Fitting an antibody Fv to a phage tail protein

A lysine on a helix of this phage tail protein meets the starting antibody in three ways: its side chain lies against hydrophobic residues, its charge pairs with an aspartate, and it forms a hydrogen bond to the antibody backbone. The surrounding site mixes aliphatic side chains with glutamates.

The target sequence is: MKNLKAALLAPRAHVKAVEIFGTAVNLRRMTATELMDLEDAVEKLSEAGNGREASRLNVQIVLDCLVDDKGKPIPAGDLPTAEELMDTHDNATIIAAINLVKRHSIGTLEDAEKN

The starting Fv is: VH: QVQLQESGPGLVKPSETLSLTCTVSGGFDNAFLAAWGWIRQPPGKGLEWIGSIYDWGGSAYNPSLKSRVTISVDTSKNQFSLKMNSMTAADTAVYYCARFRVRLKPSPPHGFDQYVDYWGQGTLVTVSS VL: QSALTQPPSVSGAPGQRVAISCTGSSANIGAGYSVHWYQQLPRTAPKLLIYGNNKRPSGVPDRFSGSQSGTSASLVITGLQPEDEADYFCQSYESGSYAVVFGTGTKVTVL

The two are predicted to dock like this:
């Protein structure tokens, strides 16, 4: 049976092992919808003067992209909150983790434009 | 909010290298996708983009300047910098550092929309003997 | 270096409407990259006026509006006021060269 809809919706397993917060983890890529929704939410919060909540959402996407060794989502109860990470780690460490997620999801500027 | 401040010499001799630094101040990053770049404006003239460096890595430069420009970042100091070799009188301009907000383009061709949401105050650089 | 063409100047009396064109090509505006606008008051840094073709940041009056069609864009100022006398620049992105491109600039004079 050919099913073009199922074939076009089949997820691509782009999981990458990285180190964040001194810990070896696995990252999935963000979906196009996750990227757009995050960009919209952060922009709105920043325009409203709520930069702290905008920053918390940027940290939250790191947690949302964590998967286990089988590529499955990690339950929220097994993870710290974004606020706990921000209370624990310095800004440079937080930014480094976010940038690894950005690079894995977006790649190079050249690759993004080809897509 | 994010604030940008240029620093560096206001006078450069012909053939020498311009070196400018932009200091970024503010709290946590309030954009998901951002780039940090330099724009110049010769007196009485228009704006010219020099180049940018992206949060997630990589850089892009104005093709007409690319051979003599380098932009770099020092995250430990919240700074990024411009180095422009072989300065001439034509390079006399106000130099602005800038934060670009980058947005995923929602329709083909894919890529990014970019616009400046924070400008530095600008610093005049004069190239003179 | 500019890939976007603007009229050098436009003028209007207080209360009137002026429009500033921004003409690009199939490699920038015509490829569907958004147009953004900056206002530069005398002896100051530019500031963001319109982004994403037609969106106003907080603090920009609704008498400023932007639009885009084909390879061109337009900034419209209604109810022109003396403080609107400034230089206005459009800006877009050019695919293939990975370049941010600015317009040539338009001086608005209030008569």
């Amino acid at each position: 049976m050919k099913n073009l809809k199922a074939a076009l919706l089949a997820p691509r397993a782009h999981v990458k092992a990285v180190e964040i917060f001194g810990t070896a983890v696995n990252l999935r890529r963000m979906t196009a919808t996750e990227l757009m929704d995050l960009e919209d939410a952060v922009e709105k919060l920043s325009e409203a003067g709520n930069g702290r909540e905008a920053s918390r959402l940027n940290v939250q996407i790191v947690l949302d992209c964590l998967v286990d060794d089988k590529g499955k989502p990690i339950p929220a109860g097994d993870l710290p909150t974004a606020e706990e990470l921000m209370d624990t780690h310095d800004n440079a460490t937080i930014i480094a983790a976010i940038n690894l997620v950005k690079r894995h999801s977006i790649g190079t500027l050249e690759d993004a434009e080809k897509n | 909010q994010v604030q940008l401040q240029e620093s560096g010499p206001g006078l450069v001799k012909p053939s020498e290298t311009l070196s400018l630094t932009c200091t970024v101040s503010g709290g946590f990053d309030n954009a998901f996708l951002a780039a940090w770049g330099w724009i110049r404006q010769p007196p009485g003239k228009g704006l010219e983009w020099i180049g940018s460096i992206y949060d997630w890595g990589g850089s892009a430069y104005n093709p007409s300047l690319k051979s003599r420009v380098t932009i770099s970042v020092d995250t430990s100091k919240n700074q990024f910098s411009l180095k422009m070799n072989s300065m001439t009188a034509a390079d006399t301009a106000v130099y602005y550092c800038a934060r670009f907000r980058v947005r995923l383009k929602p329709s083909p061709p894919h890529g990014f929309d970019q616009y400046v949401d924070y400008w530095g105050q600008g610093t005049l650089v004069t190239v003179s003997s | 270096q500019s890939a976007l063409t603007q009229p050098p100047s436009v003028s209007g009396a207080p209360g009137q409407r002026v429009a500033i064109s921004c003409t690009g090509s199939s490699a920038n505006i015509g490829a569907g990259y958004s147009v953004h606008w900056y206002q530069q008051l005398p002896r100051t840094a530019p500031k963001l006026l319109i982004y994403g073709n037609n969106k106003r940041p907080s603090g920009v009056p609704d008498r400023f509006s932007g639009s885009q069609s084909g390879t061109s864009a337009s900034l419209v100022i209604t109810g022109l006021q003396p403080e609107d006398e400034a230089d206005y620049f459009c800006q877009s992105y050019e695919s293939g060269s990975y370049a941010v491109v600015f317009g040539t600039g338009t001086k608005v004079t209030v008569l």

Numbering runs sequentially along each chain. Antibody residues carry VH or VL, and unprefixed residues, such as that lysine, K102, belong to the target. All structures and outcomes here are computed, not measured. Each design is compared with the parent sequence, the best so far, which changes only where stated.

The predicted effect of VH F28→L with VH V102→T is to weaken binding greatly. The CDR-H1 phenylalanine rests against S55, M86 and N91, while the CDR-H3 valine only grazes E39. The design yields no reliable pose, so losing the ring is only a possible cause.

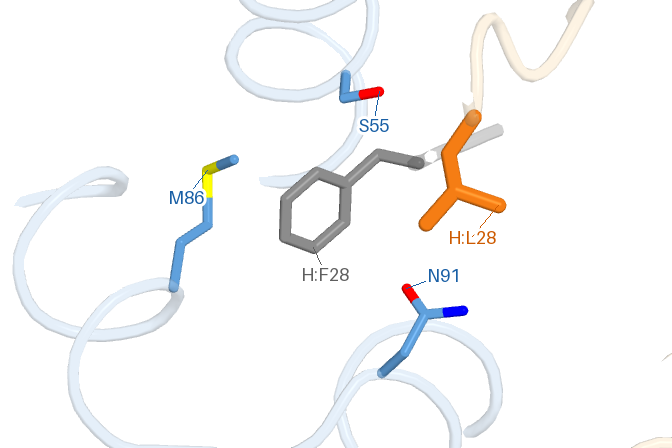
VH F28→L, overlaid on the parent pose near S55, M86 and N91, with the old side chain gray, the new orange and target residues blue. In every panel, a dashed line is a polar contact in that particular model; the text goes by what most predictions agree on, which may be fewer bonds.

Under VH V102→Y with VL Y51→K, interaction is predicted to be disfavored. The tyrosine adds little contact. The framework lysine exchanges ring packing against E43 for salt bridges to E43 and E47, while CDR-H1 contacts rearrange. Complementary charge apparently does not guarantee a gain.

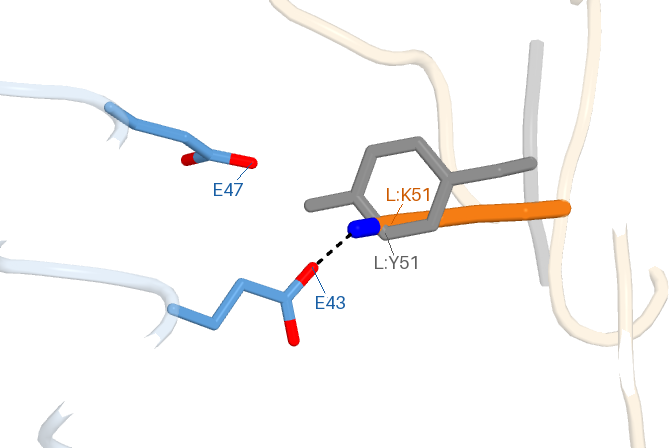
VL Y51→K beside E43 and E47.

With VH D29→K and VL Y98→N, binding is expected to decrease. The lysine loses the aspartate's backbone hydrogen bond to S55, and the CDR-L3 asparagine gives up packing against L109 and E113. The pose shifts, obscuring which loss matters.

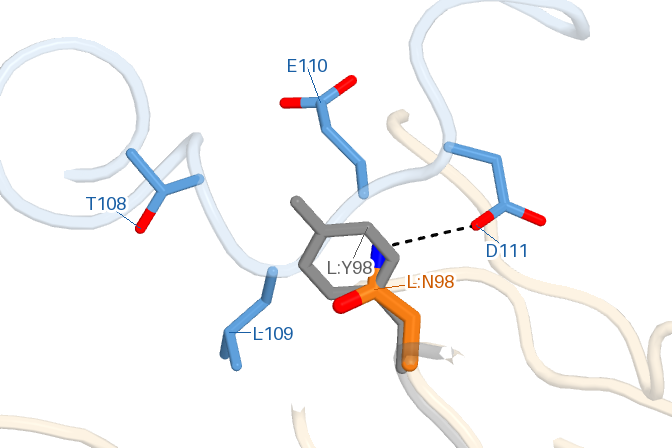
VL Y98→N near L109, E110 and D111, with the old binder overlaid on the new pose.

The modeled affinity conferred by VH G57→T and VH S59→T exceeds that of the parent sequence, and both CDR-H2 substitutions are carried forward. VH T57 brushes G107, T108 and L109 as well as R103, whereas VH T59 makes no lasting contact. These light touches explain little, though threonines may stiffen the loop.

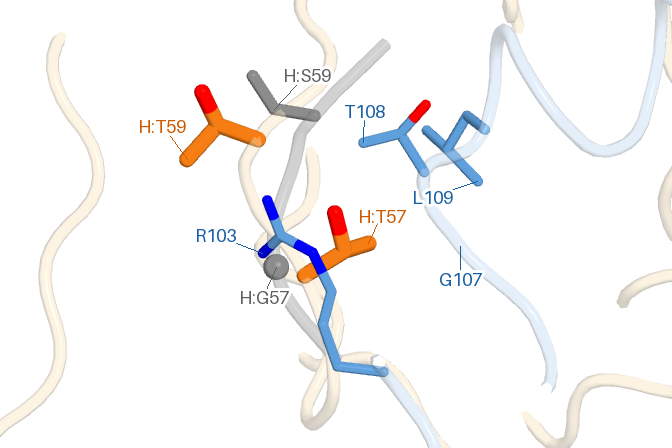
VH G57→T and VH S59→T near R103, G107, T108 and L109.

What VH F32→L and VH R103→K do to predicted binding is weaken it. Leucine keeps L38 and E39 but loses the ring's packing against V42, I61 and K102. Lysine bridges to E43 alone, where arginine's broader charged group engages E39 and D40. Either loss could contribute.

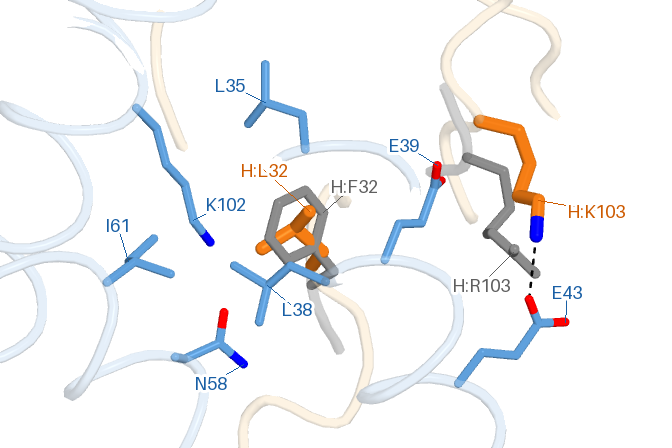
VH F32→L and VH R103→K among L38, E39, E43, I61 and K102.

Under VH N30→D, VH F32→V and VL G96→L, modeled interaction is strongly disfavored, and no dependable pose emerges. In the parent, VH N30 and VL G96 make backbone hydrogen bonds to S46 and E113. Valine is probably too short to replace the phenylalanine, but the three effects cannot be separated.

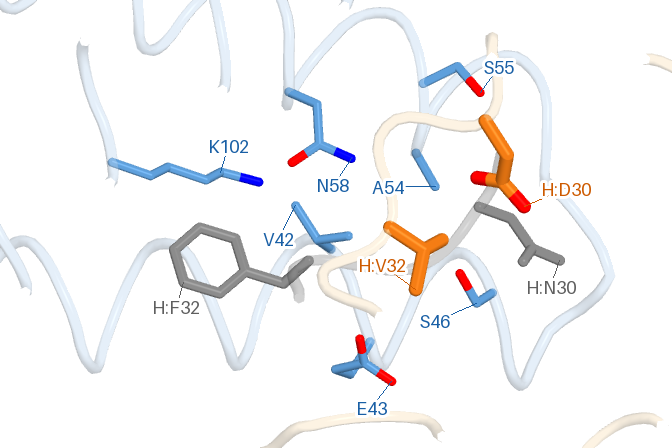
VH F32→V and VH N30→D, overlaid on the parent pose near V42, S46 and K102.

Once VH F28→Y, VH L104→Y and VH D117→R are introduced, binding is expected to increase, and all three join the parent sequence. VH Y28 moves from R52 and S55 to I95. In CDR-H3, VH Y104 retains the backbone bond to E39 and reaches L35 and A112, while VH R117 turns an unengaged position into a salt bridge with E47. Hydrophobic cover and charge pairing may both help.

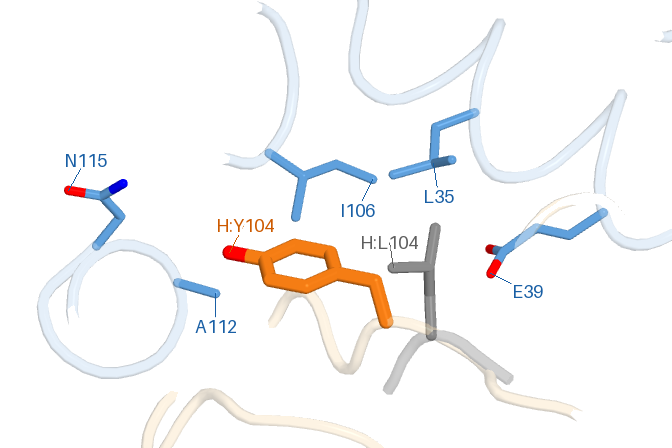
VH L104→Y with L35, E39 and A112.

The computed affinity conferred by VH L33→A, VH A60→V and VL Y51→R trails the parent's. Alanine loses leucine's packing against K102 and I106, and valine still only skims L109. VL R51 bridges to E43 and E47, but VH R101 and VH R117 lose E47, suggesting competition for one carboxylate.

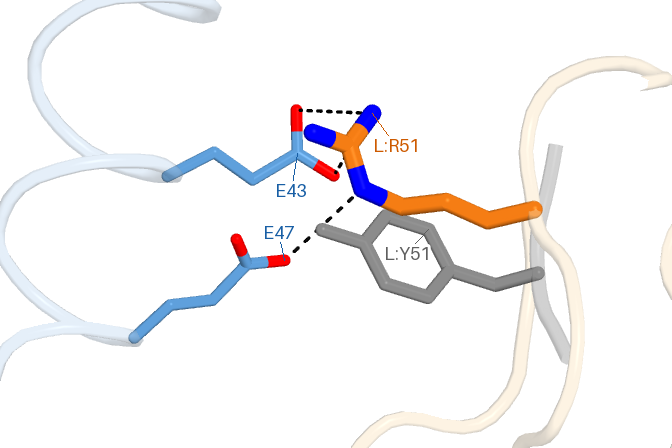
VL Y51→R beside E43 and E47.

The expected effect of VH N30→K with VL K55→D is to weaken binding sharply. VH K30 keeps the bonds to S55 and N58 but loses G51 while meeting A54. The CDR-L2 substitution removes a salt bridge to E43 and brings negative charge toward an acidic helix, a plausible penalty.

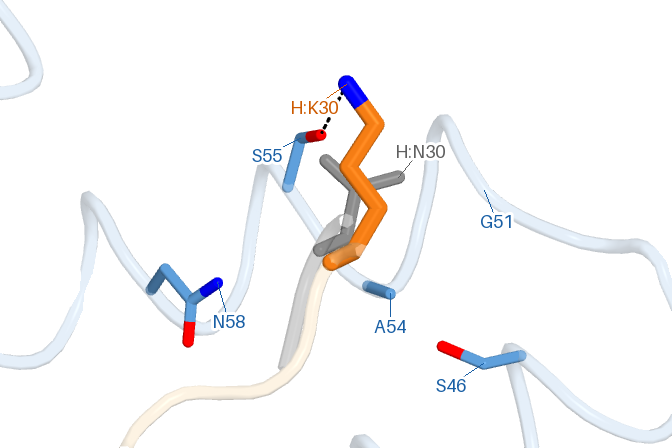
VH N30→K near G51, A54, S55 and N58.

Under VH F32→H with VL P57→F, interaction is predicted to be strongly disfavored. Histidine adds a hydrogen bond to K102 but abandons M30, L35, I61 and I98, a hydrophobic group likely to suit a polar ring poorly. VL F57 loses proline's faint contact with E47, and both arginine bridges to that glutamate disappear.

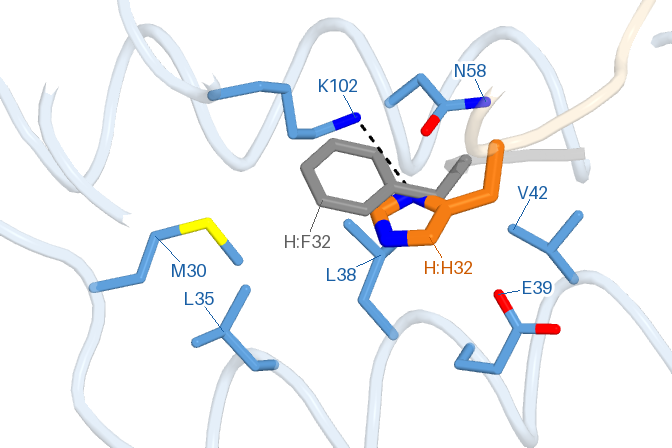
VH F32→H among M30, L35, L38 and K102.

With VH N30→S and VL Y98→G, binding is expected to stay about level, and the parent is retained. Serine keeps only the backbone bond to N58, losing G51 and S55, while glycine surrenders the packing against L109, E110 and E113. These side chains seem dispensable, although a new bond from VH R101 to S46 may compensate.

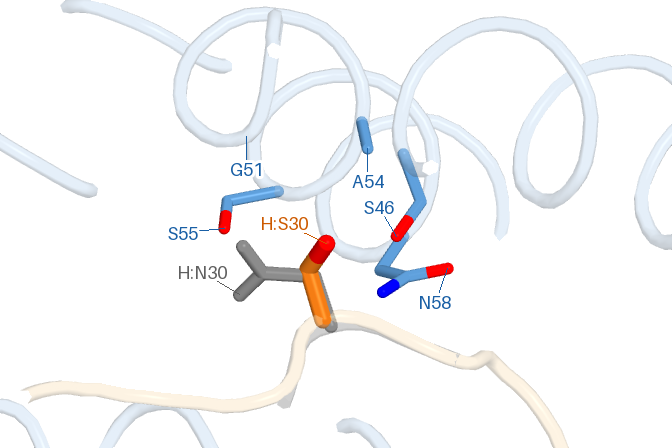
VH N30→S near G51, S55 and N58.

The predicted affinity conferred by VH Y54→M and VH G111→Y falls below the parent's. Methionine preserves the CDR-H2 contact with L109, and the new tyrosine merely grazes E113. Other CDR-H3 contacts with E47, A112 and N115 vanish, so replacing the flexible glycine may disturb the loop.

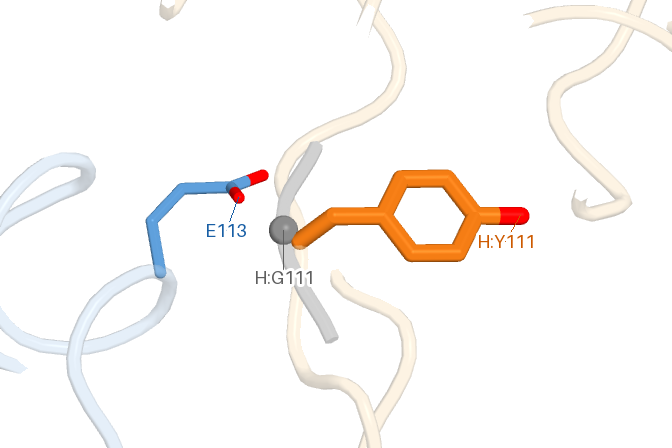
VH G111→Y beside E113.

What VL Y93→H and VL Y98→F do to modeled binding is leave it roughly as is, and neither is kept. Histidine drops the hydrogen bond to E113, while phenylalanine still covers L109 and E113. Neither CDR-L3 hydroxyl appears essential.

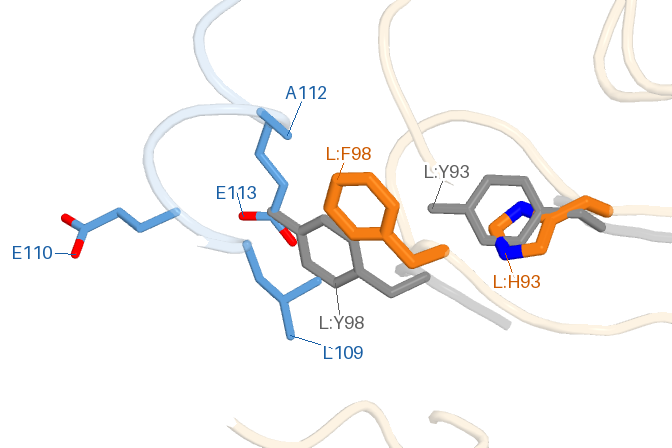
VL Y93→H and VL Y98→F near L109, A112 and E113.

Under VL Y93→L with VL Y98→R, predicted interaction is favored, and this design becomes the parent. Leucine also drops the bond to E113, but arginine lies along L109 and E113 and forms a salt bridge with the latter. Its combination of hydrocarbon stem and positive tip plausibly suits this mixed surface, though it is not tested alone.

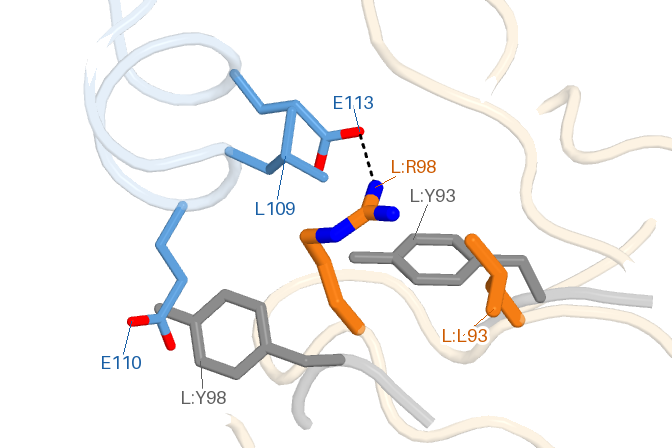
VL Y93→L and VL Y98→R near L109, E110 and E113.

Once VH N30→Q and VL S97→D are introduced, binding is expected to decline. The longer amide still touches G51 and A54 but loses the hydrogen bonds to G51 and S55. Since the serine design tolerates that loss, added length or the aspartate may matter more: it replaces a residue next to E110, where like charges would repel.

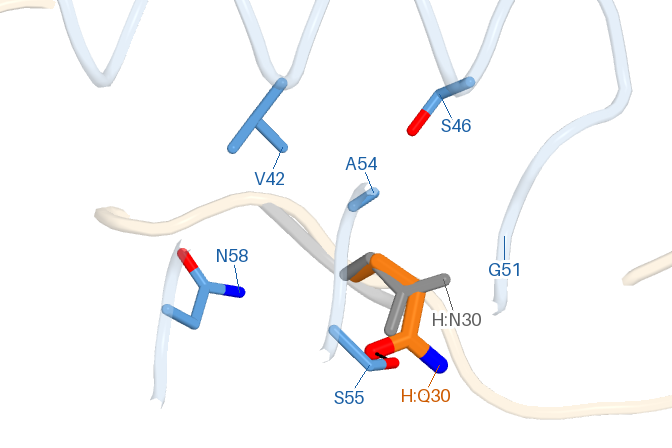
VH N30→Q near G51, A54, S55 and N58.

The computed affinity conferred by VH D55→S and VH G111→S lies far below the parent's. VH S55 loses the aspartate's backbone bond to N99, and neighboring VH W56 also leaves N99. VH S111 loses glycine's slight touch on E113. Either loop may be disturbed, but the contacts hardly explain so large a drop.

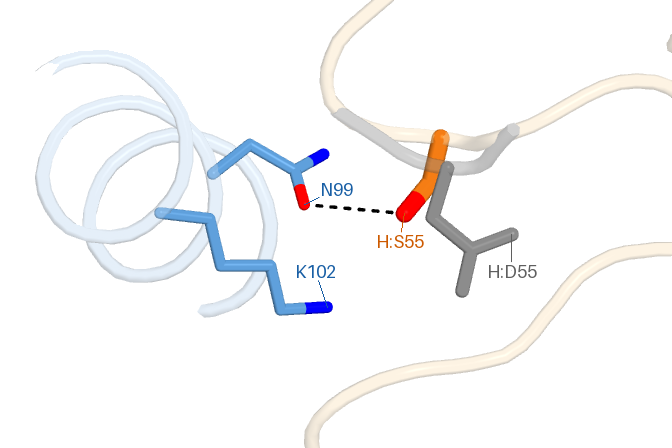
VH D55→S beside N99 and K102.

The best design overall combines VH F28→Y, VH G57→T, VH S59→T, VH L104→Y, VH D117→R, VL Y93→L and VL Y98→R. It has a confidently modeled interface and is predicted to bind far better than the starting Fv.

Its sequence is: VH: QVQLQESGPGLVKPSETLSLTCTVSGGYDNAFLAAWGWIRQPPGKGLEWIGSIYDWTGTAYNPSLKSRVTISVDTSKNQFSLKMNSMTAADTAVYYCARFRVRYKPSPPHGFDQYVRYWGQGTLVTVSS VL: QSALTQPPSVSGAPGQRVAISCTGSSANIGAGYSVHWYQQLPRTAPKLLIYGNNKRPSGVPDRFSGSQSGTSASLVITGLQPEDEADYFCQSLESGSRAVVFGTGTKVTVL

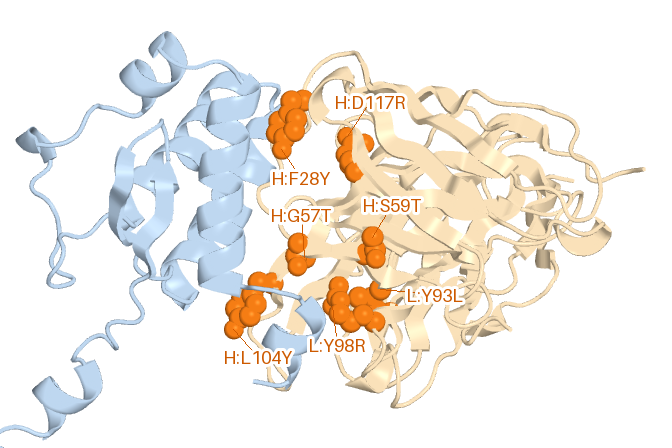
The final complex, with the target pale blue, the binder pale orange and substituted side chains as orange spheres.

The predictions favor large hydrophobic side chains over the target's aliphatic surfaces. VH F32 covers M30, L35, L38, I61, I98 and K102, while VH L33, VH W56 and VH F112 share I106. Tyrosines at VH 28 and VH 104 meet I95 and the L35–M36 pair. The acidic residues suit well-placed cations: VH R103 for E39, D40 and E43, VL K55 for E43, VH R117 for E47, and VL R98 for E113.

The predictions also favor keeping VH D55, VH G111 and VL Y51, with asparagine or possibly serine at VH 30. They argue against smaller or polar residues at VH 32, extra cations at VL 51, and new carboxylates near the glutamates. Because every design changes several residues, each of these preferences remains an inference.